Researcher: The target is the bacterial epoxyqueuosine reductase QueH: MNKEKLLLHSCCAPCAAYIAGKLAKDFILTLFFYNPNIQPKYEYTRRLSEIKRFAKAKGIGLIEAEYDAPDWFNRTVDHAADPEKGGRCGICFSKRLEKTARFAKENNFDIWGTTLTISPHKSASVINCIGKNLEDEYNIAFLESDFKKQDGFKKSMEIARVYDFYRQDYCGCLYSQIRK

The starting binder is a nanobody: EVQLVESGGGLVQPGGSLRLSCAASGFTDFRKSTIHWVRRAPGKGEELVARIYPGDGTTYYADSVKGRFTISADISKNTAYLQMNSLRVEDTAVYYCARGPGKVESENTLDLLDHWGQGTLVTVSS

Predicted structure:
């Protein structure tokens, strides 16, 4: 029985590790690192390095997409003052998910998904709505999910301790960086 | 039609050198795929030897070949090369050129390789 090929958009190593563990039984997984929102470049490189270490440890495929941060800024600059989870975050999710769906279609994946729904700070309904629209637009199956359920975030943090993963304290974009 | 054609294999003595070539055709953009060299020694499975992403020159080498092998790409010719120096008997294998989509960053899986050449034999023997 041949498993379907799943392209999984991945934002960080702890989340990818937890979700890959849930999905590996059912799918041939490839992680897709597309996060132009992560600033500065040093933070981007740090997060990429951690997911590479995880992918190596588990023998999972990993593709890095372009770090097109200037294009990301051009699309979000008029939304700098938007609240968290507002228009800016919607643009950010749409850009990251659209590239994932397109890449999956162009490279003969069967289905695609995202780790974004694991975050307690992100709306699964908004993310899944974007994903379902892209499924229809590109004619490529989207794995609808809410990975924060069943203590998913807590479990991802436990995995981070086991692998000694870097623990990020902001989503990656400069607009969201927590400073008091 | 995507095609990969290897050349440059042959018989060489231990300590010698060979240069393998992988001519690619039918790619939409040679710069946006990762080109791998994979080898299969007699009675053994497939081993990733080296890879290059021609778009930015990023490379990877297996520990068994670091310092001895160099991968490179000539974008104008859609060709990747593997310079093999200080060859050992254990380097004897069929060497395959293979393509992965996008910029492949994984080390341990060949599942992403969607196009393969027919291989070129390298024999290291006195």
């Amino acid at each position: 029985m041949n498993k379907e090929k799943l392209l999984l958009h991945s934002c960080c190593a702890p989340c990818a590790a937890y979700i890959a563990g849930k999905l590996a039984k059912d799918f041939i997984l490839t992680l897709f690192f597309y996060n132009p929102n992560i600033q500065p470049k040093y933070e981007y490189t740090r997060r990429l390095s951690e997911i590479k270490r995880f992918a190596k440890a588990k023998g999972i495929g990993l593709i890095e997409a372009e770090y097109d941060a200037p294009d990301w800024f051009n699309r979000t600059v008029d939304h700098a003052a938007d609240p968290e989870k507002g228009g800016r975050c919607g643009i950010c999710f749409s850009k990251r998910l659209e590239k994932t769906a397109r890449f999956a279609k162009e490279n003969n994946f069967d289905i695609w998904g995202t780790t974004l729904t694991i975050s307690p700070h992100k709306s699964a309904s908004v993310i899944n709505c974007i994903g379902k629209n892209l499924e229809d637009e590109y004619n490529i199956a989207f794995l609808e999910s809410d990975f924060k359920k069943q203590d998913g975030f807590k479990k991802s943090m436990e995995i981070a301790r086991v692998y000694d993963f870097y623990r990020q304290d902001y989503c990656g974009c400069l607009y969201s960086q927590i400073r008091k | 039609e995507v095609q990969l054609v290897e050349s440059g294999g042959g018989l060489v003595q231990p300590g010698g050198s060979l240069r393998l070539s992988c001519a690619a055709s039918g790619f939409t953009d040679f710069r946006k795929s990762t080109i791998h060299w994979v080898r299969r020694a007699p009675g053994k499975g497939e081993e990733l030897v080296a890879r290059i992403y021609p778009g930015d020159g990023t490379t990877y080498y297996a520990d068994s070949v670091k310092g001895r092998f160099t991968i490179s790409a000539d974008i104008s010719k859609n060709t990747a090369y593997l310079q093999m120096n200080s060859l050992r008997v254990e380097d004897t294998a069929v060497y395959y050129c293979a393509r992965g989509p996008g910029k492949v960053e994984s080390e341990n899986t060949l599942d992403l390789l969607d196009h393969w050449g027919q291989g070129t034999l390298v024999t290291v023997s006195s």

How does it sit?

Modeller: All structures here are computed, and every verdict on binding is a prediction from a modelled interface, not a measurement. Numbering is sequential along each chain, not an antibody scheme.

The binder lays CDR3 along a target strand, with K103 forming a backbone hydrogen bond to target E64, and E105 and S106 to target L62. Binder K103, E105 and E107 form salt bridges with target E64, K52 and K56, respectively. Binder P101 rests on target F103 and N107, T109 on target G59 and G61, and L112 on target T30, G61 and I63.

Researcher: Does E105L strengthen the binder's hold?

Modeller: Yes, predicted binding strengthens. The glutamate pairs with target K52 but sits near negatively charged E64. Leucine keeps the backbone bond and packs against target L48, K52, L62 and E64. Less repulsion and more nonpolar contact probably outweigh the lost salt bridge. This variant becomes the parent sequence.

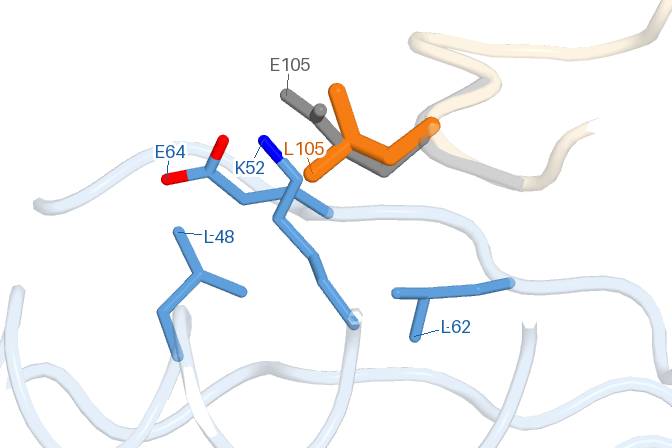
E105L, with the old side chain gray, the new one orange, and target L48, K52, L62 and E64 blue. These views use one predicted model apiece and draw its polar contacts as dashes; the text counts only contacts that most of the models share.

Researcher: Should V104A/D111M/L112D keep, gain or lose binding?

Modeller: It is likely to lose a great deal, and no reliable pose emerges. In the parent sequence, V104 and D111 only graze the target, while L112 lies against target T30 and I63. A charge there could be costly, but the substitutions cannot be separated.

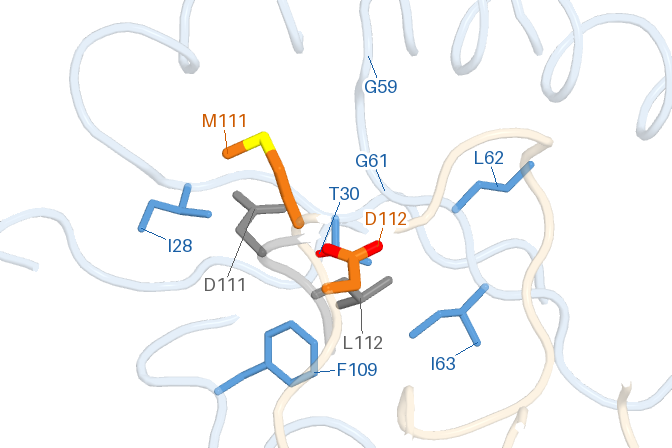
L112D and D111M laid onto the earlier pose, near target I28, T30, I63 and F109.

Researcher: Does S33Y reduce the hold?

Modeller: No, the predicted hold is about the same. This CDR1 serine has no lasting contact, and tyrosine merely brushes target N107, so the parent sequence stays.

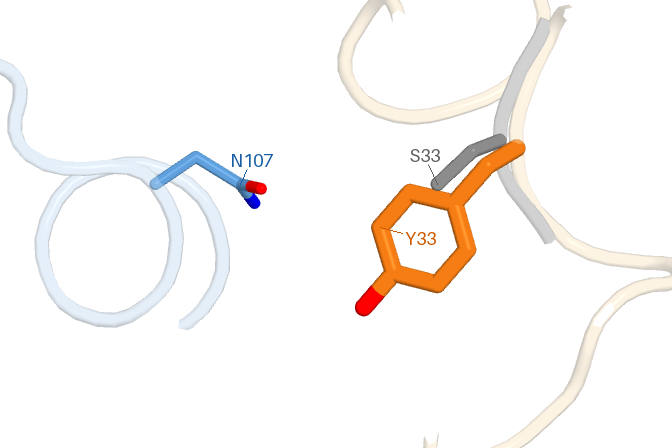
S33Y beside target N107.

Researcher: Does G102E make the binder less effective?

Modeller: Yes, it is predicted to bind far less effectively. Glycine scarcely meets target I63 and F103, whereas glutamate packs against both and A65, and pairs with target K99. Other contacts appear too, but binder L105 leaves target L48, and binder E107 loses its salt bridge to target K56. Accommodating a side chain may pull the loop away from more valuable contacts.

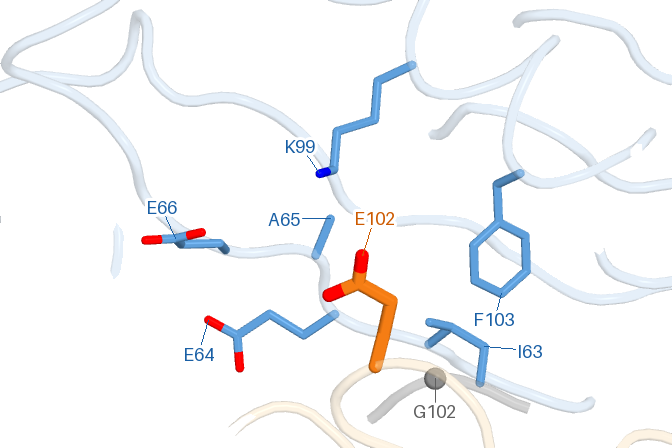
G102E among target I63, A65, K99 and F103.

Researcher: Does the V104I variant hold on more tightly?

Modeller: Seemingly not; its modelled grip stays similar. Both side chains only skim target L62 and I63, so the extra carbon finds little to do. The parent sequence still carries only E105L.

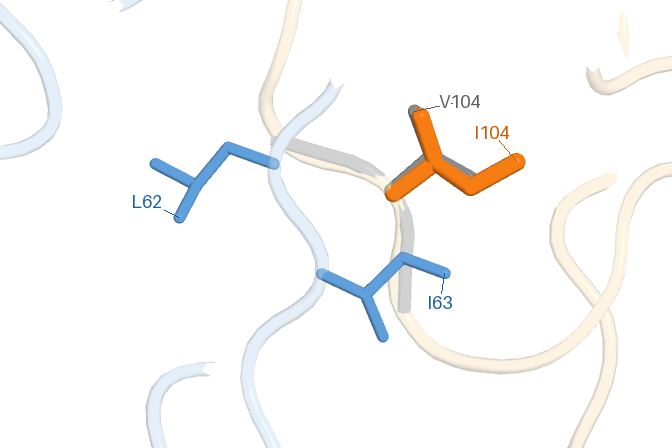
V104I beside target L62 and I63.

Researcher: Is R99Y/E107D/L112Q worse at binding than the parent sequence?

Modeller: Yes, it is predicted to be worse. Binder position 99 loses a faint contact with target N107. The shorter aspartate loses the salt bridge to target K56, and glutamine trades leucine's packing against target T30 and I63 for I28. Either loss could matter, despite new polar contacts from binder N108 and D114.

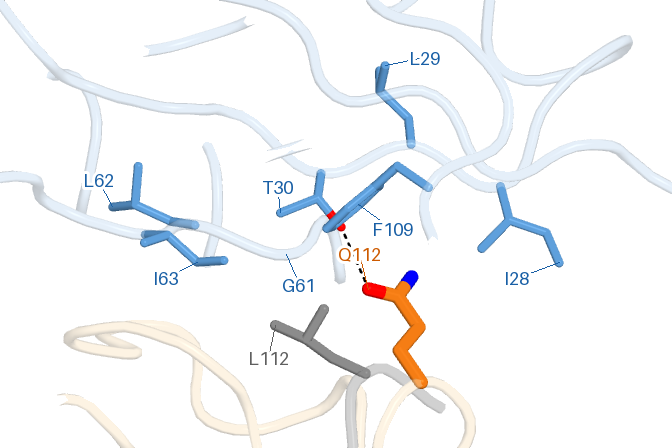
L112Q near target I28, T30, I63 and F109.

Researcher: Does S106L/T109L/D111M strengthen the hold?

Modeller: No, predicted binding gets weaker. Binder L106 adds packing against target A55 and K56, and M111 settles against target I28. However, L109 loses threonine's contacts with target I60 and G61, and binder E107 again parts from target K56. Bulk at 106 may displace that salt bridge, though no substitution is isolated.

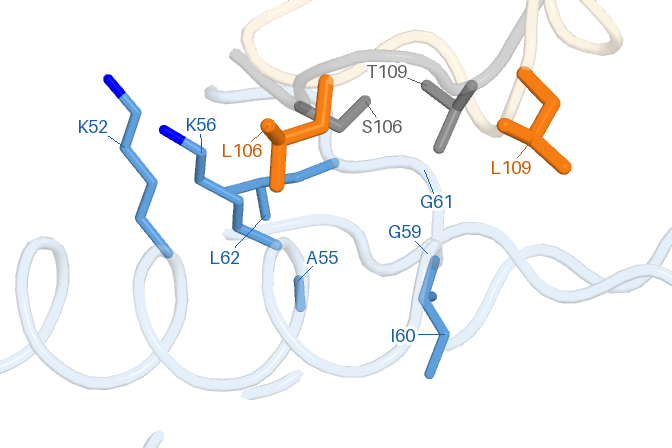
S106L and T109L near target A55, K56, I60, G61 and L62.

Researcher: Is S33Y/V104I/T109V expected to keep, gain or lose binding?

Modeller: It is likely to gain binding. Binder Y33 and I104 touch the target only lightly, and V109 gives up threonine's packing. Elsewhere, binder N108 gains packing and a hydrogen bond at the backbone of target G59, and the backbone of binder D111 bonds to target K5, suggesting that the loop resettles. S33Y and V104I are each neutral alone, which points to T109V or the combination. All three join the parent sequence.

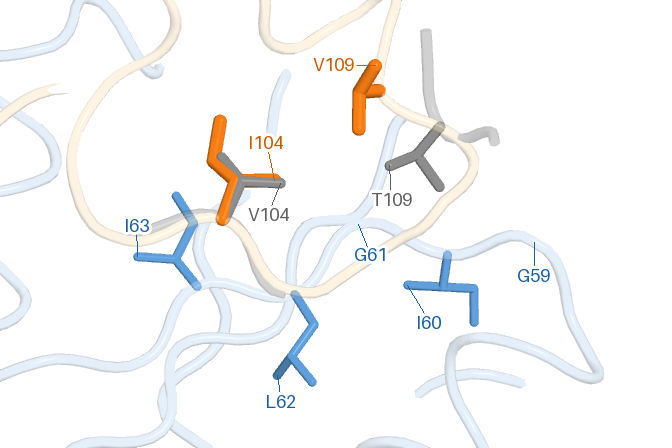
V104I and T109V along target G59 through I63.

Researcher: Does S106I/E107P/N108K reduce the hold?

Modeller: Yes, the predicted hold is greatly reduced. Isoleucine adds contact with target A55 and K56, but proline removes the salt bridge to K56, and lysine loses the hydrogen bond to target G59. Binder D111 and L112 also shed contacts. Proline may restrict the loop, but the blame cannot be apportioned.

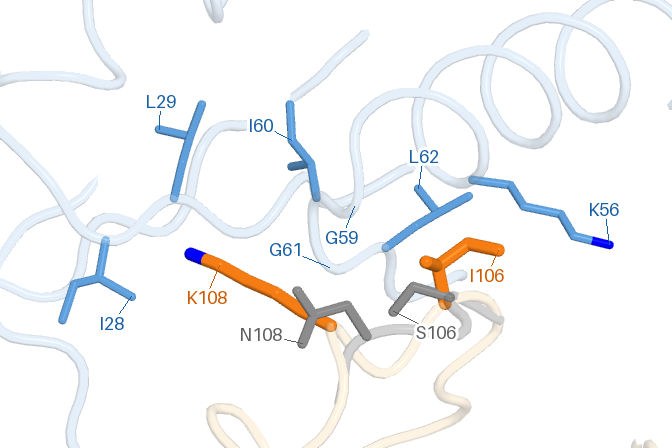
S106I and N108K near target K56, G59, I60, G61 and L62.

Researcher: Does K32N render the binder less effective?

Modeller: No, it is predicted to bind about equally well. Asparagine loses this CDR1 lysine's salt bridge with target E66, and binder D111 loses its bond to target K5. Neither seems essential, and the parent sequence keeps K32.

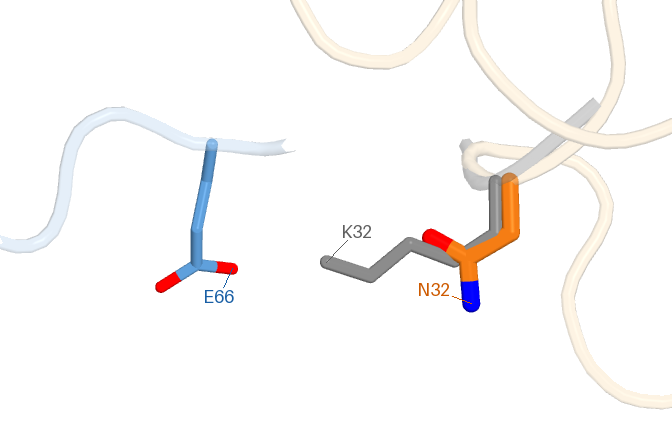
K32N beside target E66.

Researcher: Does the D111Y variant hold on more tightly?

Modeller: Seemingly yes; its modelled grip tightens. Tyrosine keeps aspartate's packing against target I28 and replaces the bond to target K5 with hydrogen bonds to target T30 and the L29 backbone. Its long ring and hydroxyl plausibly reach polar groups that aspartate cannot. D111Y joins the parent sequence.

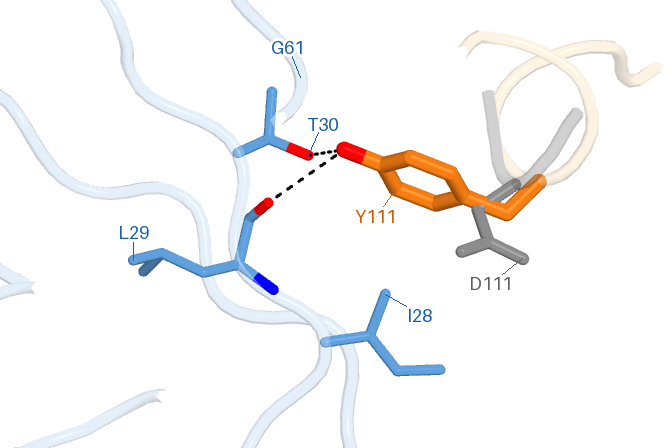
D111Y with target I28, L29, T30 and G61.

Researcher: Is the L105F variant worse at binding than this parent sequence?

Modeller: Yes, it is expected to be worse. Phenylalanine retains target K52 and L62 but loses L48 and E64. Neighbouring binder S106 leaves target G61 and L62, bonding to the target's I60 backbone instead. The rigid ring probably fits this spot less well than leucine.

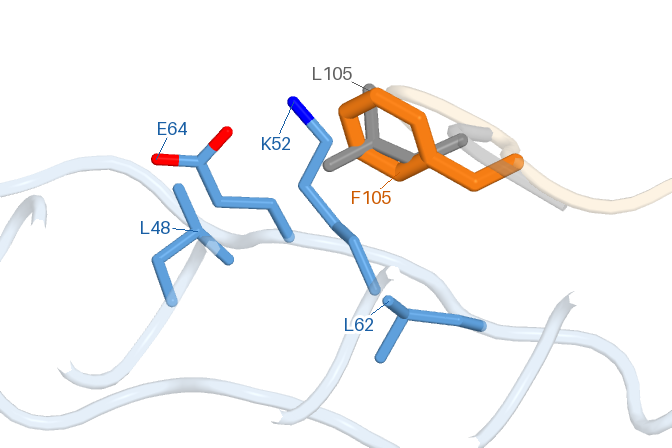
L105F among target L48, K52, L62 and E64.

Researcher: Does K103I/L105Y/Y111D strengthen the hold?

Modeller: No, predicted binding gets far weaker, with no dependable pose to inspect. Isoleucine cannot reproduce lysine's salt bridge with target E64, position 105 again receives a ring, and Y111D undoes an earlier gain. Any of these may contribute.

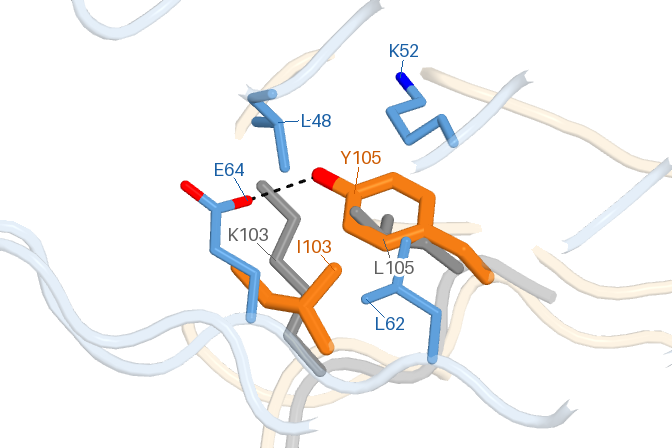
L105Y and K103I with target L48, K52, L62 and E64.

Researcher: Should I104L keep, gain or lose binding?

Modeller: It is likely to lose binding. Both isomers only graze target L62 and I63, so direct contacts do not explain it. Some contacts appear elsewhere, but binder L105 leaves target L48, S106 stops packing against target L62, and N108 loses its bond to target G59. Valine and isoleucine branch next to the backbone, which may keep this stretch extended.

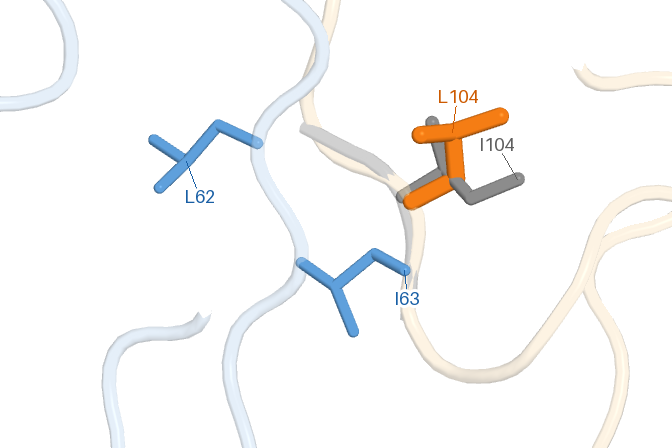
I104L beside target L62 and I63.

Researcher: Does G102L/L105F/Y111E reduce the hold?

Modeller: Yes, the predicted hold drops sharply, and the binder cannot be placed with confidence. Leucine adds bulk where glycine skims target I63 and F103, L105F is unfavorable alone, and glutamate replaces the tyrosine that bonds to target L29 and T30. Their individual shares are unknown.

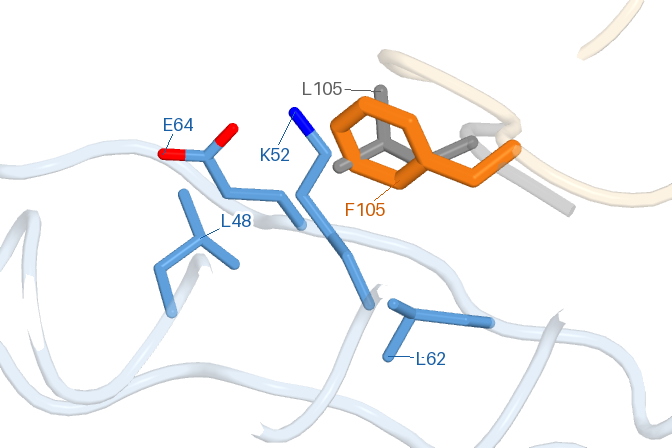
L105F with target L48, K52, L62 and E64.

Researcher: Which design is best overall?

Modeller: S33Y/V104I/E105L/T109V/D111Y has a confidently modelled interface and is predicted to bind far better than the start: EVQLVESGGGLVQPGGSLRLSCAASGFTDFRKYTIHWVRRAPGKGEELVARIYPGDGTTYYADSVKGRFTISADISKNTAYLQMNSLRVEDTAVYYCARGPGKILSENVLYLLDHWGQGTLVTVSS

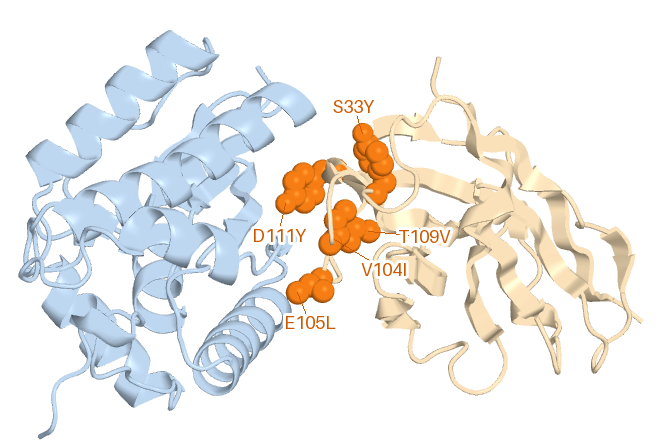
The final complex, with the target pale blue, the binder pale orange, and side chains that differ from the start as orange spheres.

Researcher: What does this target want from a binder?

Modeller: The predictions favor a CDR3 whose backbone pairs with target E64 and L62 through binder positions 103 and 105. The clearest preferences are leucine at 105, reaching target L48, and tyrosine at 111, packing and hydrogen bonding along target I28 to T30. Loop shape seems to matter too, favoring glycine at 102 and valine or isoleucine at 104. Valine at 109 is supported only in combination.

The best design also keeps binder K103 and E107 opposite target E64 and K56, small polar S106 and N108 against the target backbone, and nonpolar P101 and L112 for packing, although none is varied alone.

The predictions argue against glutamate or an aromatic ring at 105, leucine at 104, large side chains at 102, and combinations that break the salt bridge to target K56 or make binder position 112 polar. An added contact appears worth little if it dislodges the rest of the loop.